# Shaping a nanobody against ribosomal protein eS17

A single tyrosine, on a loop just past the end of a helix, is the only aromatic residue in the site explored here. It belongs to the target, small ribosomal subunit protein eS17 from Nitrososphaerota, and the binder is a nanobody. Every structure and every effect on binding described below comes from a computer model's assessment of the interface, and none has been measured.

Target sequence: MDRIRRISQTLLQRYPDRFTTDFEKNKEVLSELTIISSKTLRNHIAGYITKTLKTGSEEKEVIEAEAQAVQ

Starting nanobody: QVQLVESGGGLVQSGDSLRLSCTASGRDFIVIYMGWYRQAPGKRRELVADISLGGSTNYADSVKGRFTISRDNTKDTVYLQMNSLKPEDTAVYYCNAKVDGSSRDYWGKGTQVTVSS

Here is the predicted structure of the unmutated complex.
């Protein structure tokens, strides 16, 4: 959903140090940061944030591996 | 849709404390910010305090140190603790919210706060 993406990206931009790759901790952080009307909506946002941070870490690792492999 | 319900207004004496509550209800909303505005007779509505995404707070200069805005995540509720009330604080206090996916703000019906000398 564009809504989930937009909110997740806003939170990551404003509070990059508050989120981790730990889904359960990210759910707790969301509850500290704002009122979200449903558990399902909170879980979707937490999942998006967790995935974004894991994907970013994986991309960095791939780039570093490719750089090492190239002469 | 989001509905905002205020409570806690009333008549008090100068120096007293009062706590306003605003509860948000509805489906499929995420609060960007919630806060309090007030309007005295013959004056424009003015910001009193707000609490935004991430818990950041902002206060009007006239209430700093006396009023505290806070949030209860488990009850979808924002509070305004008003200490050391002055007659100048007399106004209708309105809850205000901005939620994601809406181009306009939501407003409560207002609650009267009257501070006598």
């Amino acid at each position: 959903m564009d809504r989930i993406r937009r909110i997740s990206q806003t939170l990551l931009q404003r509070y990059p140090d508050r989120f981790t790759t730990d889904f359960e901790k990210n759910k707790e952080v969301l509850s500290e940061l704002t009122i979200i009307s449903s558990k399902t909506l909170r879980n979707h946002i937490a999942g998006y944030i967790t995935k974004t941070l894991k994907t970013g870490s994986e991309e960095k690792e791939v780039i570093e591996a490719e750089a090492q492999a190239v002469q | 849709q989001v509905q905002l319900v205020e409570s806690g207004g009333g008549l008090v004496q100068s120096g007293d404390s009062l706590r306003l509550s605003c509860t948000a209800s509805g489906r499929d909303f995420i609060v960007i910010y919630m806060g309090w505005y007030r309007q005295a007779p013959g004056k424009r509505r003015e910001l009193v305090a707000d609490i935004s995404l991430g818990g950041s707070t902002n206060y009007a200069d006239s209430v700093k140190g006396r009023f505290t805005i806070s949030r209860d995540n488990t009850k979808d509720t924002v509070y305004l603790q008003m200490n050391s009330l002055k007659p100048e604080d007399t106004a209708v206090y309105y809850c205000n919210a901005k939620v994601d996916g809406s181009s306009r703000d939501y407003w409560g019906k207002g609650t009267q706060v009257t501070v006598s000398s």

Residues are numbered sequentially along each chain, without an antibody numbering scheme. Each trial alters the working design, meaning the best design so far, and is compared with it. At first that is the starting nanobody, which the model cannot place on the target with confidence.

Trial 1. Two changes in the binder's CDR1 loop, G26->P and I30->L, are together predicted to weaken binding. Proline stiffens a backbone that glycine leaves flexible, while leucine keeps the size of isoleucine and moves its branch point. Neither design has a reliable position on the target, so contacts offer no explanation, and neither change can be blamed alone.

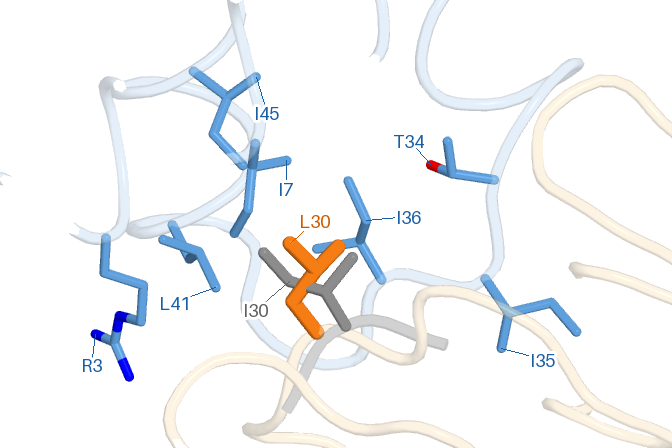
The binder's I30->L change, with the old side chain in gray, the new one in orange, and target residues including I7, I36 and I45 in blue. Each close-up shows one of several predicted models, with close polar atoms joined by dashes; the description keeps to bonds found in a majority of the models.

Trial 2. With I30->D alone, predicted binding is reduced. The change puts a short, negatively charged side chain in place of a hydrophobic one in CDR1. Aspartate is costly to take out of water, which would matter if this position is buried, but the modelled complex is too uncertain to show that.

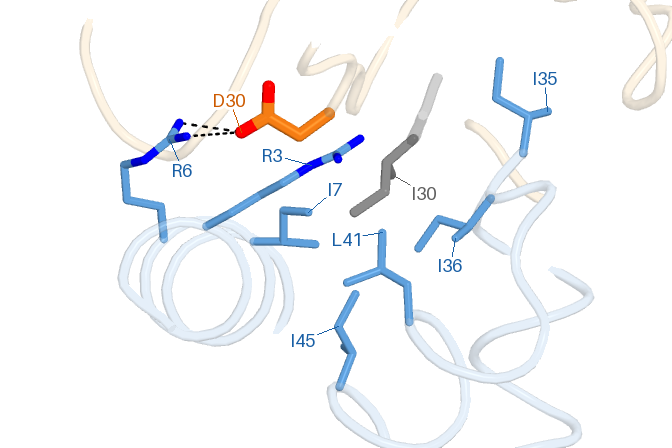
I30->D in the binder, shown with target residues including R3, I7, I36 and I45.

Trial 3. The binder takes V31->N in CDR1 and D100->W in CDR3, and the result is predicted to bind worse. One loop becomes more polar, while the other trades a charge for the largest aromatic side chain. There are no dependable contacts to compare, and the two effects cannot be separated.

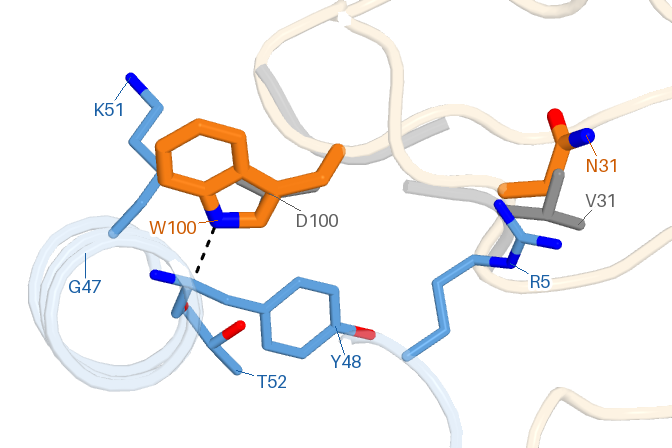
D100->W and V31->N, with the old binder laid onto the new pose and target residues R5, G47, Y48, K51 and T52 drawn.

Trial 4. On its own, V31->N is predicted to be damaging. The binder's small, branched valine apparently serves better than a polar amide, though the unsettled pose hides the reason. Since this change is harmful by itself, trial 3 says little about tryptophan at position 100.

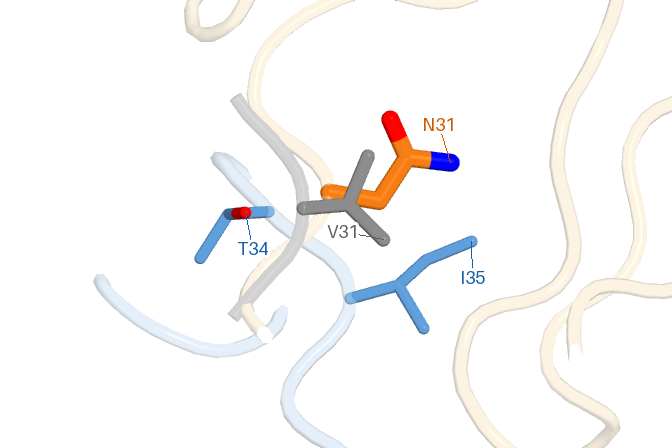
The binder's V31->N change, with target residues T34 and I35.

Trial 5. F29->I, also in the binder's CDR1, reduces predicted binding. The position stays hydrophobic but loses its flat ring and gains a branch close to the backbone. Size or shape may therefore matter here, although no trustworthy contacts support that inference.

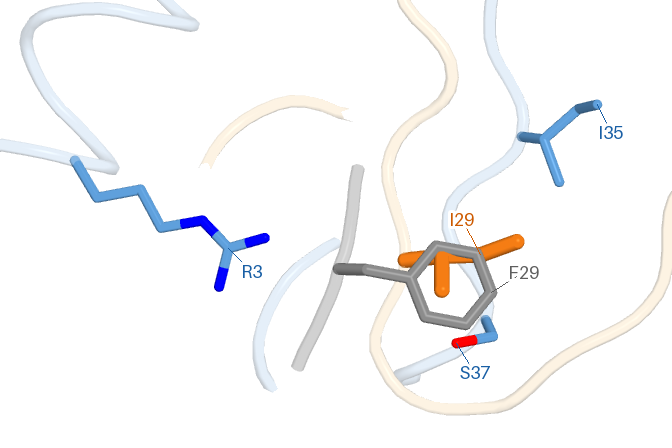
F29->I in the binder, drawn with target residues R3, I35 and S37.

Trial 6. The CDR1 change D28->P is predicted to weaken binding. Proline removes a negative charge from the binder, restricts its backbone and lacks the amide hydrogen that other residues can donate to a hydrogen bond. With the nanobody's placement in doubt, any of these could be responsible.

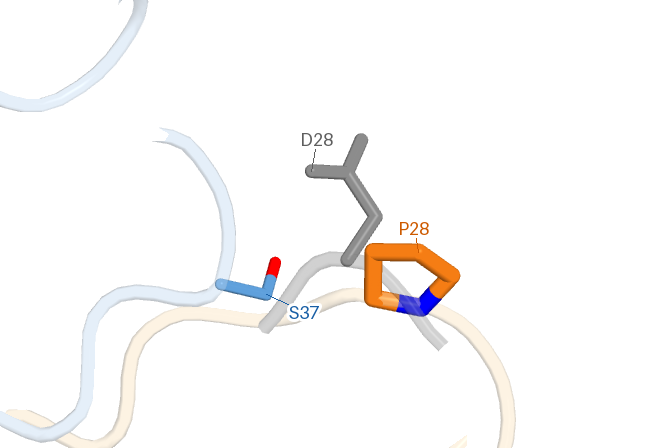
D28->P and target residue S37, with the old binder laid onto the new pose.

Trial 7. In CDR2, G54->K gives a design that is predicted to bind worse. Glycine can adopt turn geometries that other residues find awkward, and lysine brings both bulk and a positive charge. Neither version of the binder docks convincingly, so no particular contact accounts for the loss.

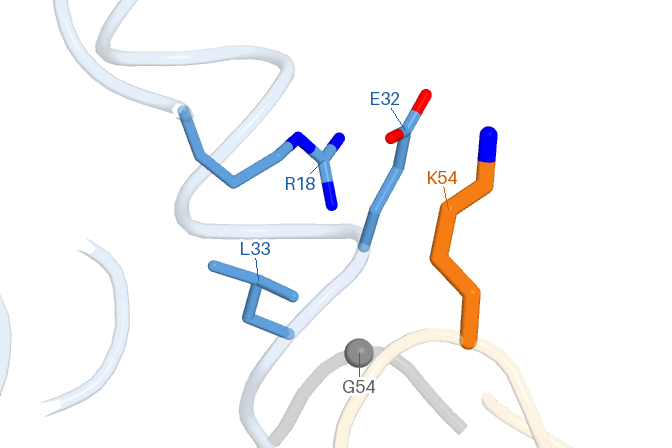
G54->K with target residues R18, E32 and L33, the old binder being overlaid on the new pose.

Trial 8. Pairing F29->S with V31->T is predicted to be damaging. Both changes swap a hydrophobic CDR1 side chain for one bearing a hydroxyl group, with threonine keeping roughly the shape of valine. The loop may miss its nonpolar surface, but the structures are too tentative to confirm this, and neither change is isolated.

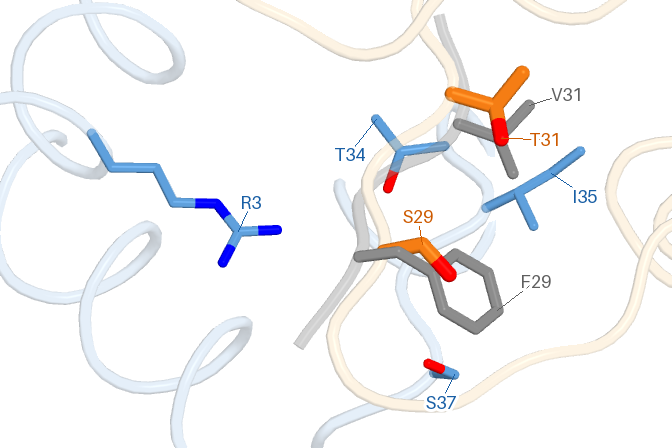
The binder's F29->S and V31->T changes, with target residues R3, T34, I35 and S37.

Trial 9. Predicted binding is reduced by G54->R. Like lysine, arginine puts a long, positively charged side chain where the binder's CDR2 had none. There is again no firm pose to inspect, and these two results cannot distinguish a problem of charge from one of size.

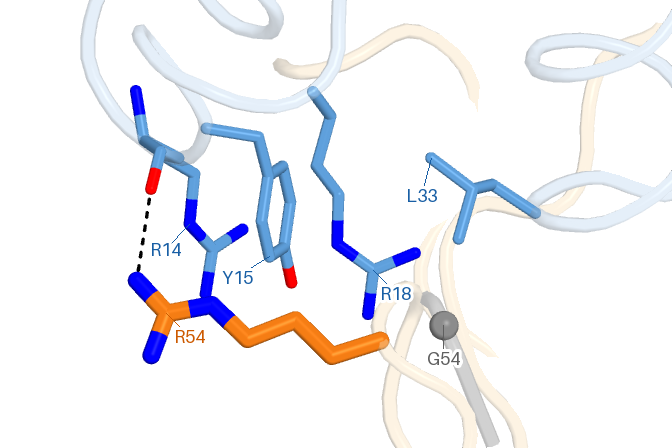
G54->R, with the old binder laid onto the new pose and target residues R14, Y15, R18 and L33 shown.

Trial 10. A design combining D28->K in CDR1 with D100->Y in CDR3 is predicted to bind worse. The binder loses two negative charges and gains a positive one, which might suit the target's arginine-rich first helix poorly. That remains a guess without reliable contacts, and either change could be the cause.

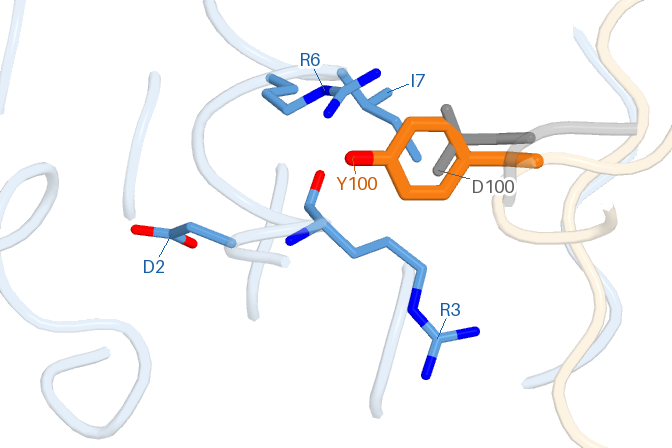
The binder's D100->Y change, with target residues D2, R3, R6 and I7.

Trial 11. G54->Q in the binder's CDR2 is predicted to weaken binding. Glutamine is neutral, so positive charge alone cannot explain the losses at this position. A need for glycine's small size or flexibility would fit all three replacements, though the pose is too uncertain to check. The starting nanobody is still the working design.

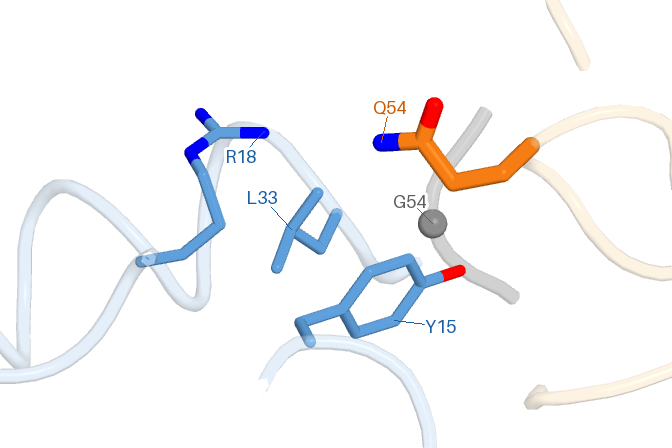
G54->Q in the binder, shown with target residues Y15, R18 and L33.

Trial 12. Y33->F in CDR1 and S52->E in CDR2 arrive together, and predicted binding is improved. The model now places the nanobody with confidence. The binder's E52 forms a salt bridge with the target's R14, while the binder's F33, a tyrosine minus its hydroxyl, makes no consistent contact with the target. The charge pair is a tempting explanation, but F33 could help indirectly by shaping the loops, so the credit stays with the pair. Both changes enter the working design.

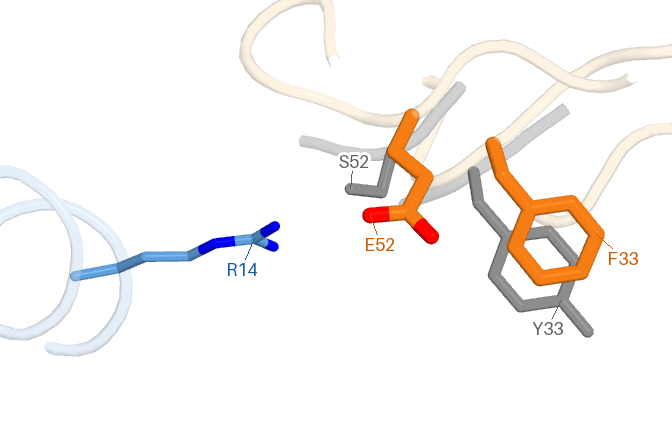
The binder's S52->E and Y33->F changes, with target residue R14.

Trial 13. The CDR3 change D100->F is predicted to be advantageous. The old aspartate forms a salt bridge with the target's R3 and rests against its I7. Phenylalanine gives up the salt bridge and lies against I7 and T10, on neighbouring turns of the target's helix. Covering that surface is plausibly worth more than a charge pair that must compete with water. The earlier aromatics here, tryptophan and tyrosine, came with other changes and in a different working design, so they do not contradict this reading. F100 is carried forward.

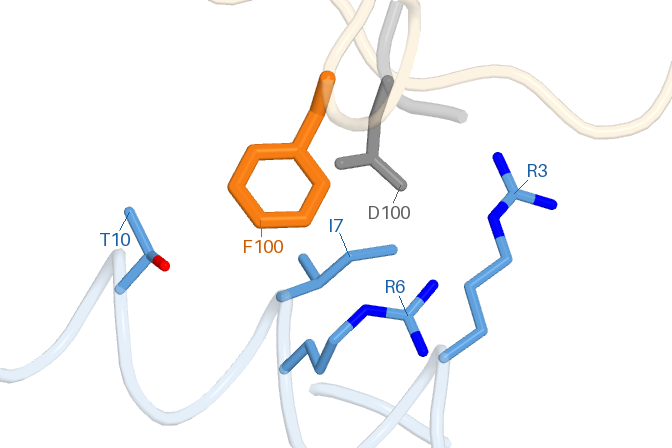
D100->F in the binder, drawn with target residues R3, R6, I7 and T10.

Trial 14. With I30->F in CDR1, the design is predicted to bind far better. Isoleucine already touches the target's I7, I36 and I45, a hydrophobic cluster where two helices meet a loop. Phenylalanine keeps those partners and also reaches the target's L11 and T34. The larger ring seems to fill the space more completely, something neither leucine nor aspartate could offer in the starting nanobody. Elsewhere, the binder's F100 loses its contact with the target's T10, evidently an affordable loss. F30 joins the working design.

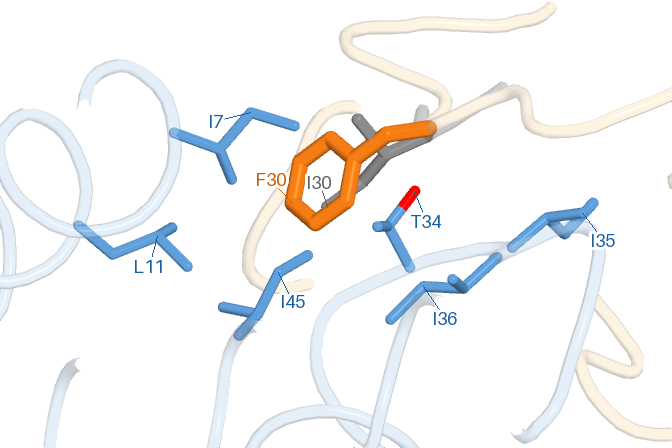
The binder's I30->F change, with target residues I7, L11, T34, I35, I36 and I45.

Trial 15. D28->P, now made in the updated working design, is predicted to weaken binding greatly. The binder's D28 uses its backbone to hydrogen bond with the target's R3 and S37. Proline makes neither bond and only grazes the target's K60. The pose shifts, and the damage extends to the framework: the binder's R71 leaves the target's I35, and its N73 loses a hydrogen bond to the backbone of the target's E32. Proline probably forces CDR1 into an unsuitable shape, which would also fit trial 6. The working design keeps D28.

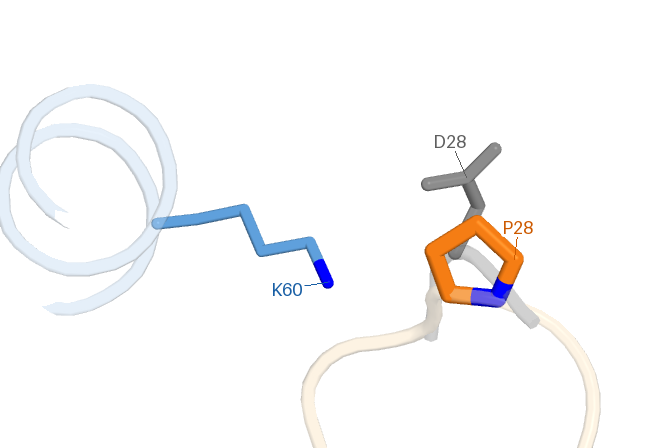
D28->P and target residue K60, with the old binder overlaid on the new pose.

Trial 16. When D28->F and V31->I are made together in CDR1, predicted binding is sharply reduced. The binder's backbone at position 28 keeps its hydrogen bond to the target's S37 but loses the one to R3. At position 31, isoleucine still leans on the target's I35 and pairs with its backbone, but the backbone hydrogen bond to the target's T34 is gone. Bulkier side chains may nudge the loop out of alignment, or the lost negative charge may matter near R3. The trial does not show which change costs more, and both are dropped.

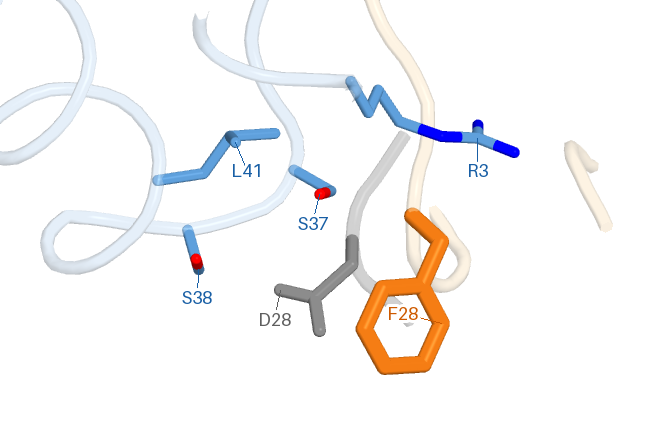
D28->F in the binder, shown with target residues R3, S37, S38 and L41.

Trial 17. In CDR2, L53->F is predicted to be very damaging. The binder's leucine nestles among the target's L11, Y15, L33 and T34, and its backbone hydrogen bonds to Y15, the site's lone tyrosine. Phenylalanine keeps all of this except the contact with L33. That difference hardly explains so large a loss, though a rigid, flat ring may fit poorly in a space that suits branched leucine. The working design keeps L53.

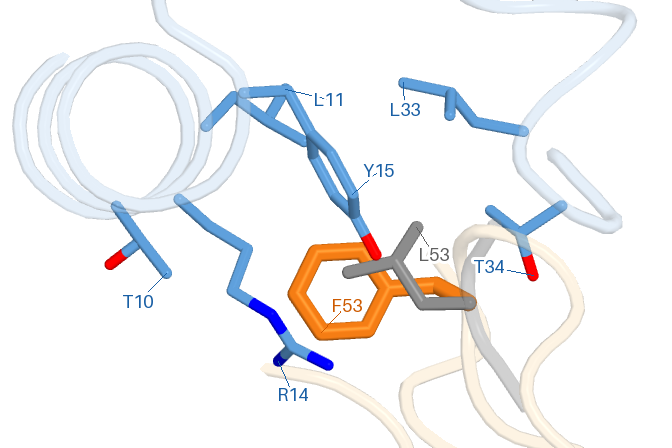
The binder's L53->F change, with target residues including L11, Y15, L33 and T34.

The best design overall is the one from trial 14, which carries I30->F, Y33->F, S52->E and D100->F. It is predicted to bind far better than the starting nanobody, and its interface is modelled with confidence.

Final nanobody: QVQLVESGGGLVQSGDSLRLSCTASGRDFFVIFMGWYRQAPGKRRELVADIELGGSTNYADSVKGRFTISRDNTKDTVYLQMNSLKPEDTAVYYCNAKVFGSSRDYWGKGTQVTVSS

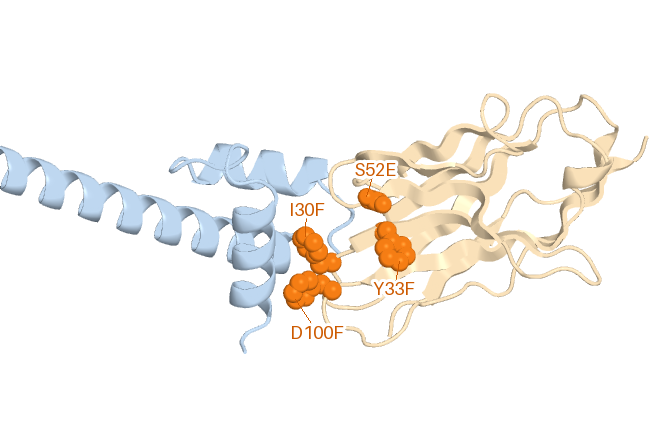
The whole final complex, with the target in pale blue, the binder in pale orange and the side chains that differ from the start as orange spheres.

What this target wants, as far as the predictions go, is well-fitted hydrophobic side chains at three binder positions. Phenylalanine at 30 brings the largest gain, lying against the target's I7, L11, T34, I36 and I45. Phenylalanine at 100 is favored over aspartate and, in the final complex, covers the target's R6 and I7. At 53, beside the target's Y15, leucine is strongly favored over phenylalanine, so the best size and shape have to be judged position by position.

The predictions also favor preserving the hydrogen bonds along the target's stretch from S31 to S37. The binder's F29, V31 and G54 pair backbone to backbone with the target's S37, I35 and L33 respectively, and the backbone of the binder's D28 bonds to the target's R3 and S37. From the framework, R71 and N73 hydrogen bond to the backbone of this stretch and join D76 around the target's I35. In the binder, glutamate at 52 and phenylalanine at 33 are favored as a pair, although the salt bridge to the target's R14 is not among the final design's contacts.

The changes to avoid in the binder are proline at 28, isoleucine at 29, aspartate at 30, asparagine at 31, phenylalanine at 53 and long polar side chains at 54. The predictions favor a nanobody that keeps D28, F29, V31, L53 and G54 as they are and places aromatic rings at 30 and 100.